# Residue replacements in a minibinder for an Acetobacter DsrE/DsrF-like protein

The target is a DsrE/DsrF-like family protein from Acetobacter.

Target sequence: MSISTGSRTPPASFPAHPAQPPVGASGLSVAIPQGDADGCELAIMIVEARYERLHAAFMLAVTACALGQRVVLFGMGAGVAAFCKNWDGLEQPERDAARQEAGVAGLEDLRTALLDFEEPTLMVCDSGLKAVRLTEEALVAGVSCVGLPTFLDHAQTARLAVF

Starting binder: SEEERRARRMLNIVKEKLRKAYEQQLQNIKELVEENGGGISEEEIERRIEDVKEKMIKMVPVILKIFSLVFSEELRDELKRFLRRLLYG

Here is the predicted structure of the unmutated complex.
Amino acid sequence: MSISTGSRTPPASFPAHPAQPPVGASGLSVAIPQGDADGCELAIMIVEARYERLHAAFMLAVTACALGQRVVLFGMGAGVAAFCKNWDGLEQPERDAARQEAGVAGLEDLRTALLDFEEPTLMVCDSGLKAVRLTEEALVAGVSCVGLPTFLDHAQTARLAVF
Amino acid sequence: SEEERRARRMLNIVKEKLRKAYEQQLQNIKELVEENGGGISEEEIERRIEDVKEKMIKMVPVILKIFSLVFSEELRDELKRFLRRLLYG
Repeated sequence: MSISTGSRTPPASFPAHPAQPPVGASGLSVAIPQGDADGCELAIMIVEARYERLHAAFMLAVTACALGQRVVLFGMGAGVAAFCKNWDGLEQPERDAARQEAGVAGLEDLRTALLDFEEPTLMVCDSGLKAVRLTEEALVAGVSCVGLPTFLDHAQTARLAVF
Repeated sequence: SEEERRARRMLNIVKEKLRKAYEQQLQNIKELVEENGGGISEEEIERRIEDVKEKMIKMVPVILKIFSLVFSEELRDELKRFLRRLLYG
């Protein structure tokens, strides 16, 4: 069974040996960080509305963006709170003040920085919004309402983190 | 040292990311103006540009907090100077 059934190159039936690709004969190691317009490198799924989860998710997302990685975020279930303008459903929001007093970036500042990069793909699950009786108008700008199939399409080869 | 080289590489990546984000948002304004055939006033164009600069200015403190253990004071000062040149030079 040839793994190159994807028709990458038509070399003499065993592409793993010939260095047909450019200098890097193993395209697999180069292809893991996709770098193309369709692929993201990091996919972040947010399912809980607990402060610690959202803060960690946004810290990861902003850091990855600052380091040039393409990120997709998907809020589902209670995690739709991550993209609500008013943080509807956020649990333990009072913890943010202690973070800021310690010199750590606050949740609102992290989300604003992420949004202002404009490059990340931001998604919420339509069923998650309906479950909390919210509509797209409750969302920050730039977030699309989609389902898991659309998220998975964006995350095909991404590293996946769940919060 | 290896730590200094790593920090320098990360700083260079961050600087390039900020430059690209700024340039892309300015390009978006340019395209908006072209699409509206001059229907956008000079005052509105200036307002939109200033909004982009404010976004960039607000983003850097967040980045510096994230990288506080990676960037030395020298590297943090370099990022601040880079931003000033990017926005006002």

All structures and binding effects here are model predictions, and experiments might show something different.

## Round 1: K65L

Problem: The binder's K65, on helix 2, rests against the target's loop residue A105. Can leucine do the same job?

Solution: The variant ranks far lower, with no reliable binding pose. Lysine's reach or charge may matter beside this loop.

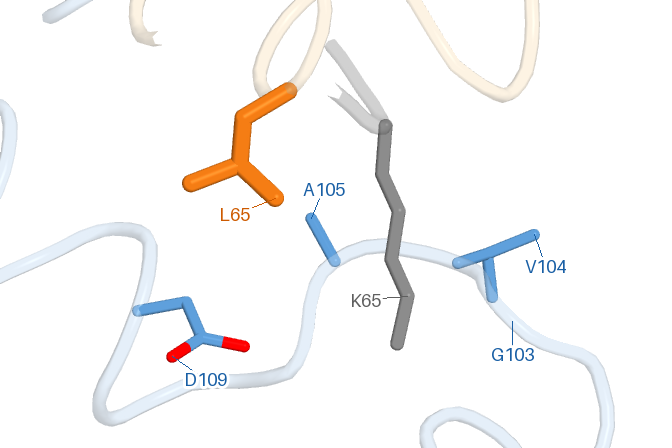
K65L near target A105 and D109, with the old side chain gray, the new one orange and target residues blue. The close-ups each come from a single predicted structure, whose polar contacts are dashed; only those that persist from model to model count as bonds in the text.

## Round 2: M59R

Problem: Binder M59, also on helix 2, lies against target D116 and F117. What does arginine do here?

Solution: Computed binding drops sharply, and the model cannot place the binder with confidence. A charge probably suits the face of F117 poorly, even with an aspartate nearby.

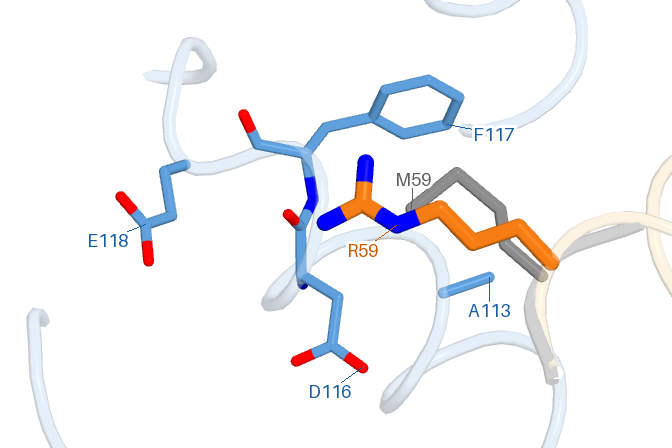
M59R overlaid on the earlier pose, near target D116 and F117.

## Round 3: Q25H, K65E, F67D

Problem: Binder Q25, on helix 1, hydrogen-bonds to the backbone of target D116 and touches E118. Binder K65 and F67 meet target A105 and L67, respectively. What if all three change?

Solution: The combination is predicted to destabilize the complex severely, leaving its pose uncertain. New acids facing nonpolar residues are plausible causes, though no replacement is isolated.

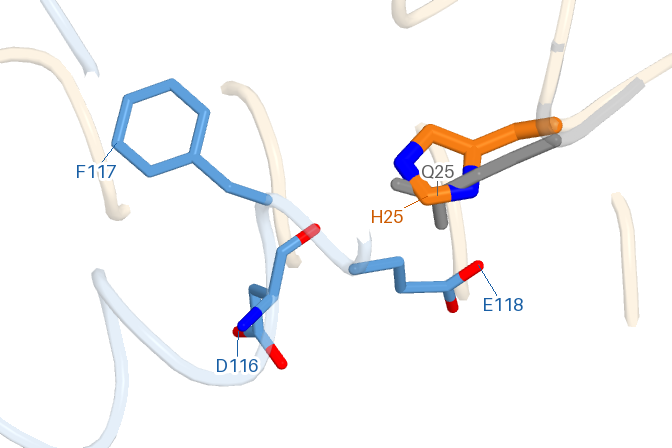
Q25H overlaid on the earlier pose, near target D116 and E118.

## Round 4: M10Y, V62N, F67W

Problem: Binder M10 and F67 both contact target L67, while binder V62 nestles against target D109, L110 and A113. Do larger aromatics and an amide fit?

Solution: This design scores far below the working design and has no dependable pose. Crowding around the leucine or burial of a polar amide could be responsible.

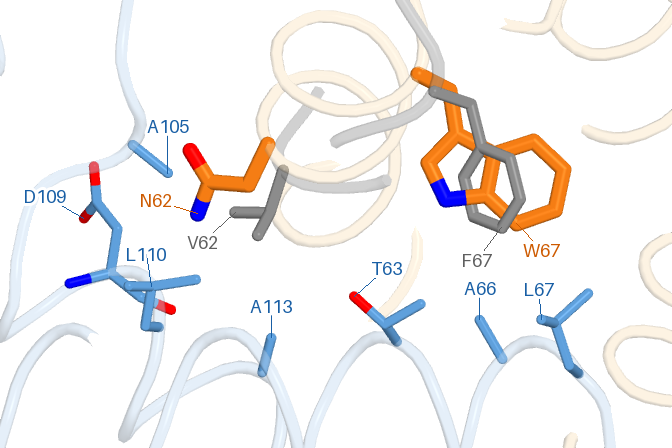
V62N and F67W overlaid on the earlier pose, near target L67, L110 and A113.

## Round 5: I13F, V14A, F67W

Problem: Binder I13 and F67 touch target L67, and binder V14 touches target A66. Can their bulk be redistributed?

Solution: Predicted affinity decreases steeply, and no clear arrangement emerges. The patch may need a particular shape, since all three replacements remain largely nonpolar.

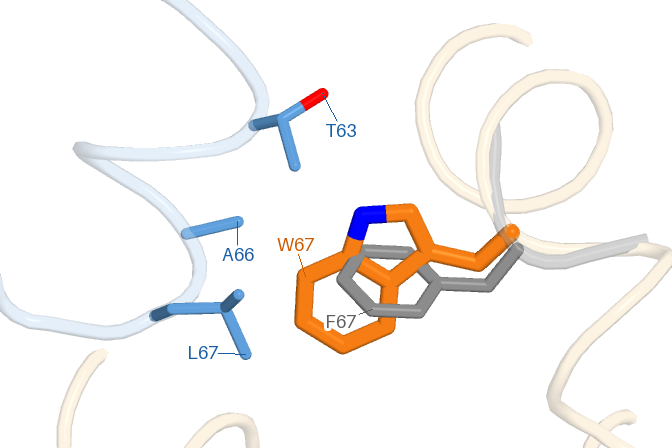
F67W overlaid on the earlier pose, near target A66 and L67.

## Round 6: F67L

Problem: Is leucine enough where binder F67 meets target L67?

Solution: Even alone, this replacement ranks much lower and leaves the docking unresolved. Hydrophobicity seems insufficient without phenylalanine's size and flat ring.

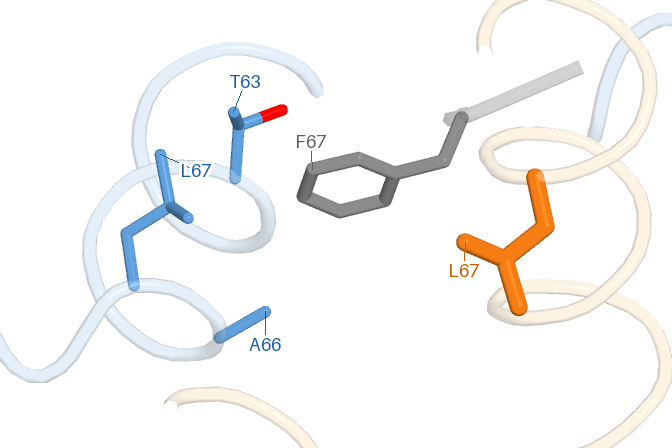
F67L overlaid on the earlier pose, near target T63 and L67.

## Round 7: M59W

Problem: How does tryptophan compare with binder M59 against target D116 and F117?

Solution: Computed binding goes down substantially. W59 contacts target A113 and F117, but the binder shifts: its K17 leaves F117, and its Q25 loses both E118 and the hydrogen bond to D116. The rigid ring apparently fits only at the expense of helix 1.

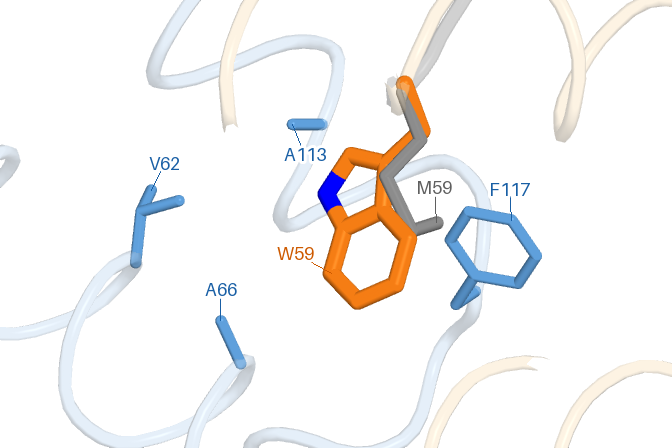
M59W near target A113 and F117, with the old binder overlaid on the new pose.

## Round 8: K65R

Problem: Binder K65 leans on target A105. What happens with a different positive side chain?

Solution: The variant scores well below the working design. R65 keeps the A105 contact and adds a salt bridge to target D109, so the contacts do not explain the loss. Positive charge alone appears insufficient here.

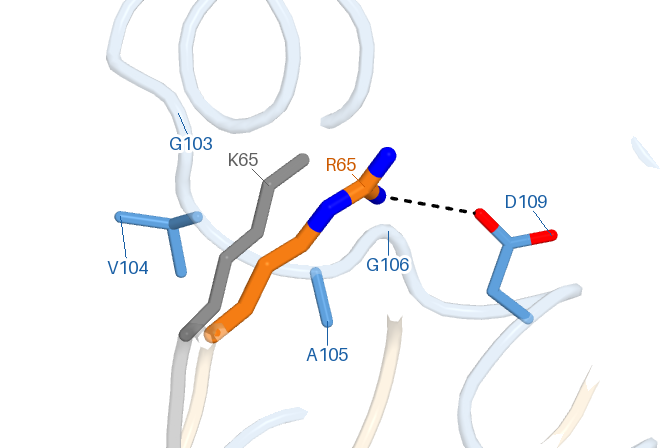
K65R near target A105 and D109.

## Round 9: I63R

Problem: Binder I63, on helix 2, only grazes target F117. Is there room for arginine?

Solution: Predicted affinity decreases greatly, with no trustworthy pose. The charge may intrude on a nonpolar contact or disturb the binder's own core.

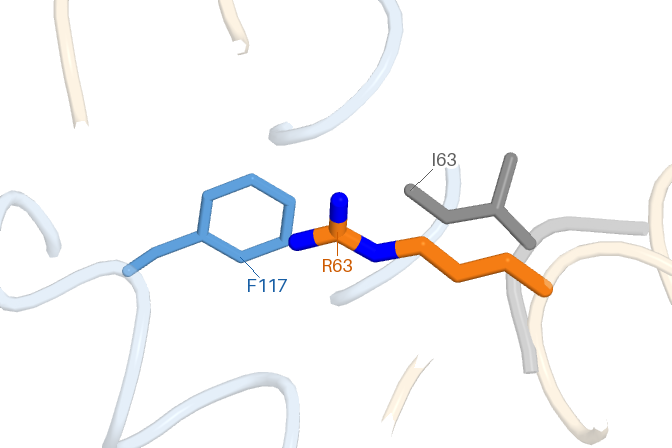
I63R overlaid on the earlier pose, near target F117.

## Round 10: M59A, V62A, I63Q

Problem: Binder M59, V62 and I63 line the target helix from D109 to F117. How do two alanines and a glutamine fare?

Solution: They are predicted to destabilize the complex strongly, and the binder finds no settled position. Together they probably remove too much nonpolar surface.

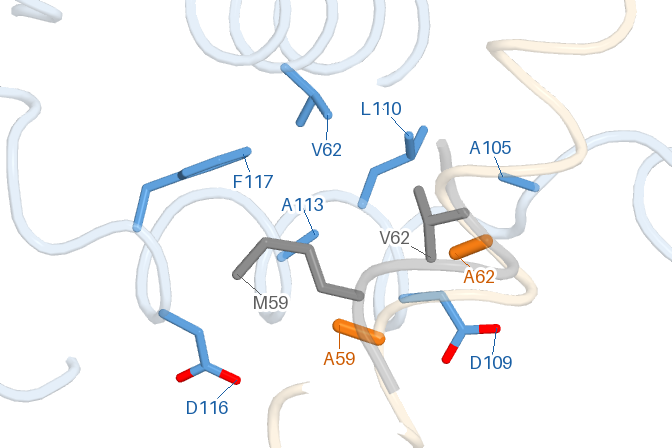
M59A and V62A overlaid on the earlier pose, near target L110, A113 and F117.

## Round 11: K55R

Problem: Binder K55, on helix 2, touches target D116 and forms a salt bridge with E118. What changes with arginine?

Solution: Computed binding goes up, and K55R joins the working design. R55 stays against D116 and moves its salt bridge there. Binder K17, A21 and Q24 gain contacts with target G68, F117 and E118, respectively. Arginine's broad charged group may suit the aspartate and help helix 1 settle.

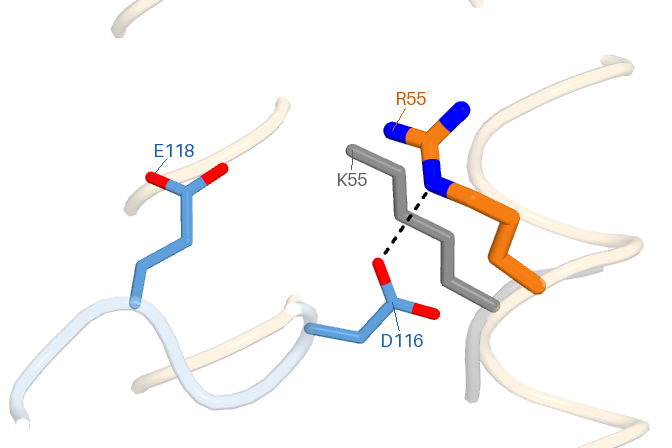
K55R near target D116 and E118.

## Round 12: M10L, V14I, V62L

Problem: Binder M10 meets target L67, binder V14 meets target A66, and binder V62 sits by target A113. Are these aliphatic side chains interchangeable with others?

Solution: The trio ranks far below the working design and yields no convincing pose. Leucine might crowd position 62, but the individual effects cannot be separated.

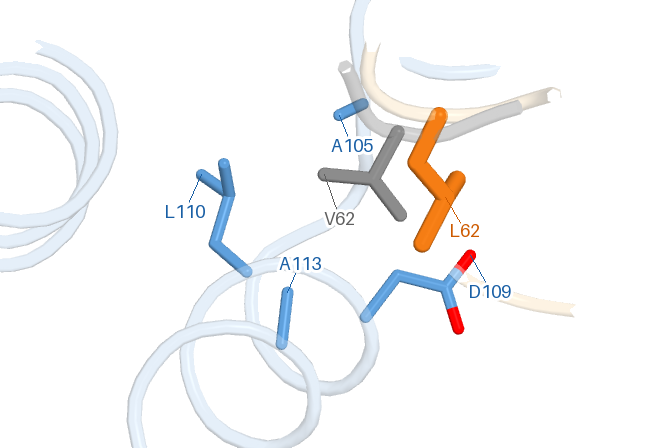
V62L overlaid on the earlier pose, near target D109, L110 and A113.

## Round 13: N28R, I29V, R47A

Problem: Binder N28, on helix 1, hydrogen-bonds to target E118, while binder I29 and R47 make no lasting target contact. What does replacing them do?

Solution: Predicted affinity is essentially unchanged, so the working design stays. R28 forms a salt bridge with E118 as binder Q24 loses touch with it, perhaps an even trade. V29 and A47 remain off the interface.

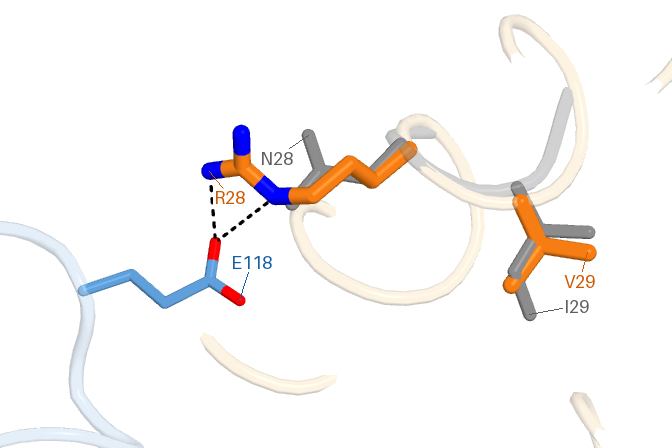
N28R and I29V, with target E118.

## Round 14: V14R, K17H, V62N

Problem: Binder V14 touches target A66, and binder V62 faces target A113. Binder K17 now contacts target C65 and G68 and forms a salt bridge with E119. How do arginine, histidine and asparagine serve here?

Solution: Computed binding falls a long way, and the pose becomes unreliable. Polar groups replacing both valines may be costly opposite the target's alanines.

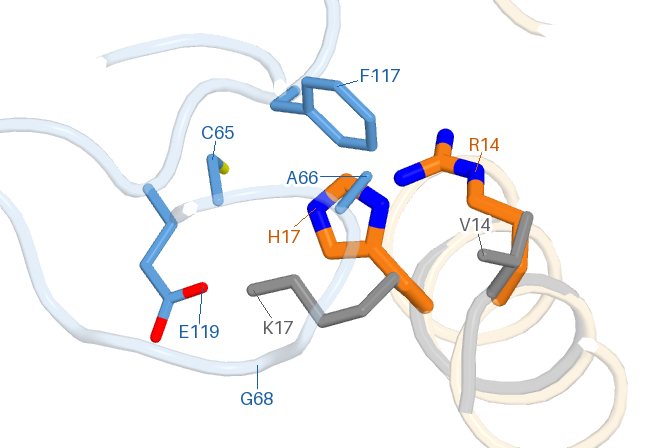
V14R and K17H overlaid on the earlier pose, near target A66, G68 and E119.

## Round 15: V14I, Q24K, F67T

Problem: Binder V14 contacts target A66, binder Q24 contacts target E118, and binder F67 spans target A66 and L67. What is the effect of changing them together?

Solution: The design scores far lower, without a credible pose. Losing the phenylalanine is the likeliest cause, given the result for F67L alone.

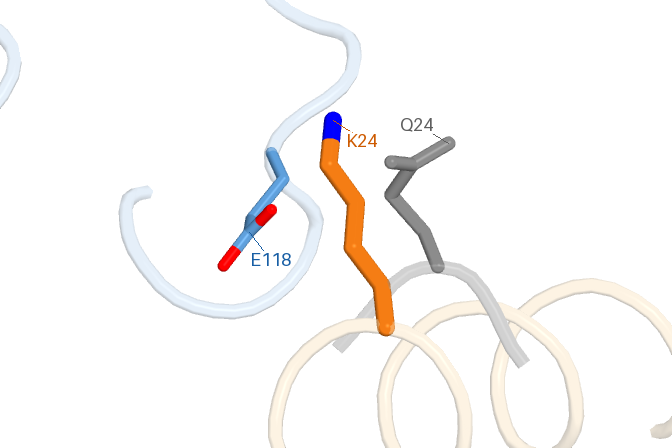
Q24K near target E118.

## Round 16: V14I, K17Q, P61K

Problem: Binder V14 rests on target A66, and binder K17 reaches target C65, G68 and E119. Binder P61, in helix 2, has no persistent target contact. How does this set compare?

Solution: It is predicted to stabilize the complex, and all three replacements enter the working design. I14 keeps A66, Q17 retains only G68, and K61 makes no steady contact. Binder V62 and I63 gain target A105 and A66, respectively, while binder A21 loses target F117 and binder Q24 and Q25 lose target E118.

Removing proline may regularize helix 2, and isoleucine may fill more space, but no single replacement can be credited. V14I is evidently tolerable in this setting, which casts suspicion on its partners in rounds 12 and 15.

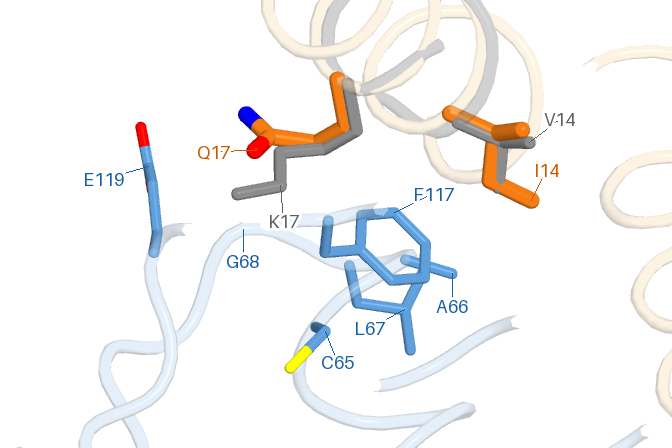
V14I and K17Q near target A66, G68 and E119, with the old binder overlaid on the new pose.

## Round 17: I66V

Problem: Binder I66, on helix 2, covers target M59, V62 and T63. Does one fewer carbon matter?

Solution: The variant ranks about level, and I66 is retained. V66 reaches only target M59. Binder V62 trades target A105 for L110, and binder F67 takes over target A66 from binder I63, so repacking may offset the smaller side chain.

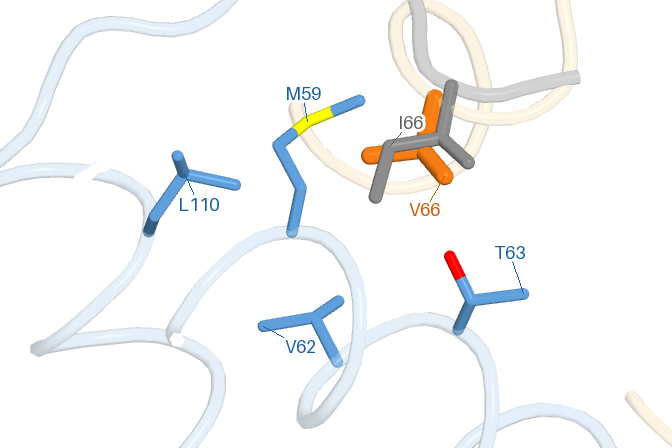
I66V near target M59, V62 and T63.

## The resulting design

The best design comes from round 16 and carries V14I, K17Q, K55R and P61K. It ranks higher than the start, with a confidently predicted interface.

Final binder: SEEERRARRMLNIIKEQLRKAYEQQLQNIKELVEENGGGISEEEIERRIEDVKERMIKMVKVILKIFSLVFSEELRDELKRFLRRLLYG

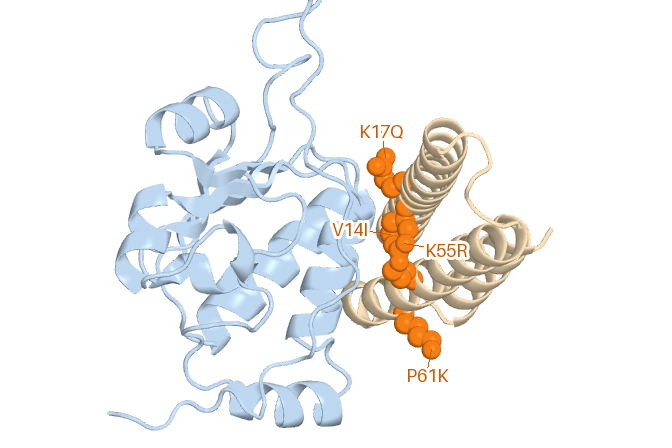
The final complex, with the target pale blue, the binder pale orange and the changed side chains as orange spheres.

## What this target wants from a binder

The predictions favor a closely fitted nonpolar center. Binder M10, I13, I14, I63 and F67 surround target A66 and L67, with phenylalanine preferred at 67 in every comparison. Binder M59 offers a flexible hydrophobic chain to target A113 and F117, with compact binder V62 alongside. At binder position 66, isoleucine and valine serve about equally.

Around the edge, the predictions favor binder R55 paired with target D116, and binder K65 beside target A105. Binder Q25 and N28 supply hydrogen bonds to the target's D116 backbone and E118. Binder Q17 with K61 and I14 is favored as a set, despite losing the salt bridge to target E119.

The modelled results argue against arginine at binder positions 59, 63 and 65, tryptophan at 59, and leucine at 65 or 67. Changing binder V62 also looks risky, though it is only tested in combinations. An added salt bridge is no guarantee either: those at binder positions 28 and 65 come with no predicted gain.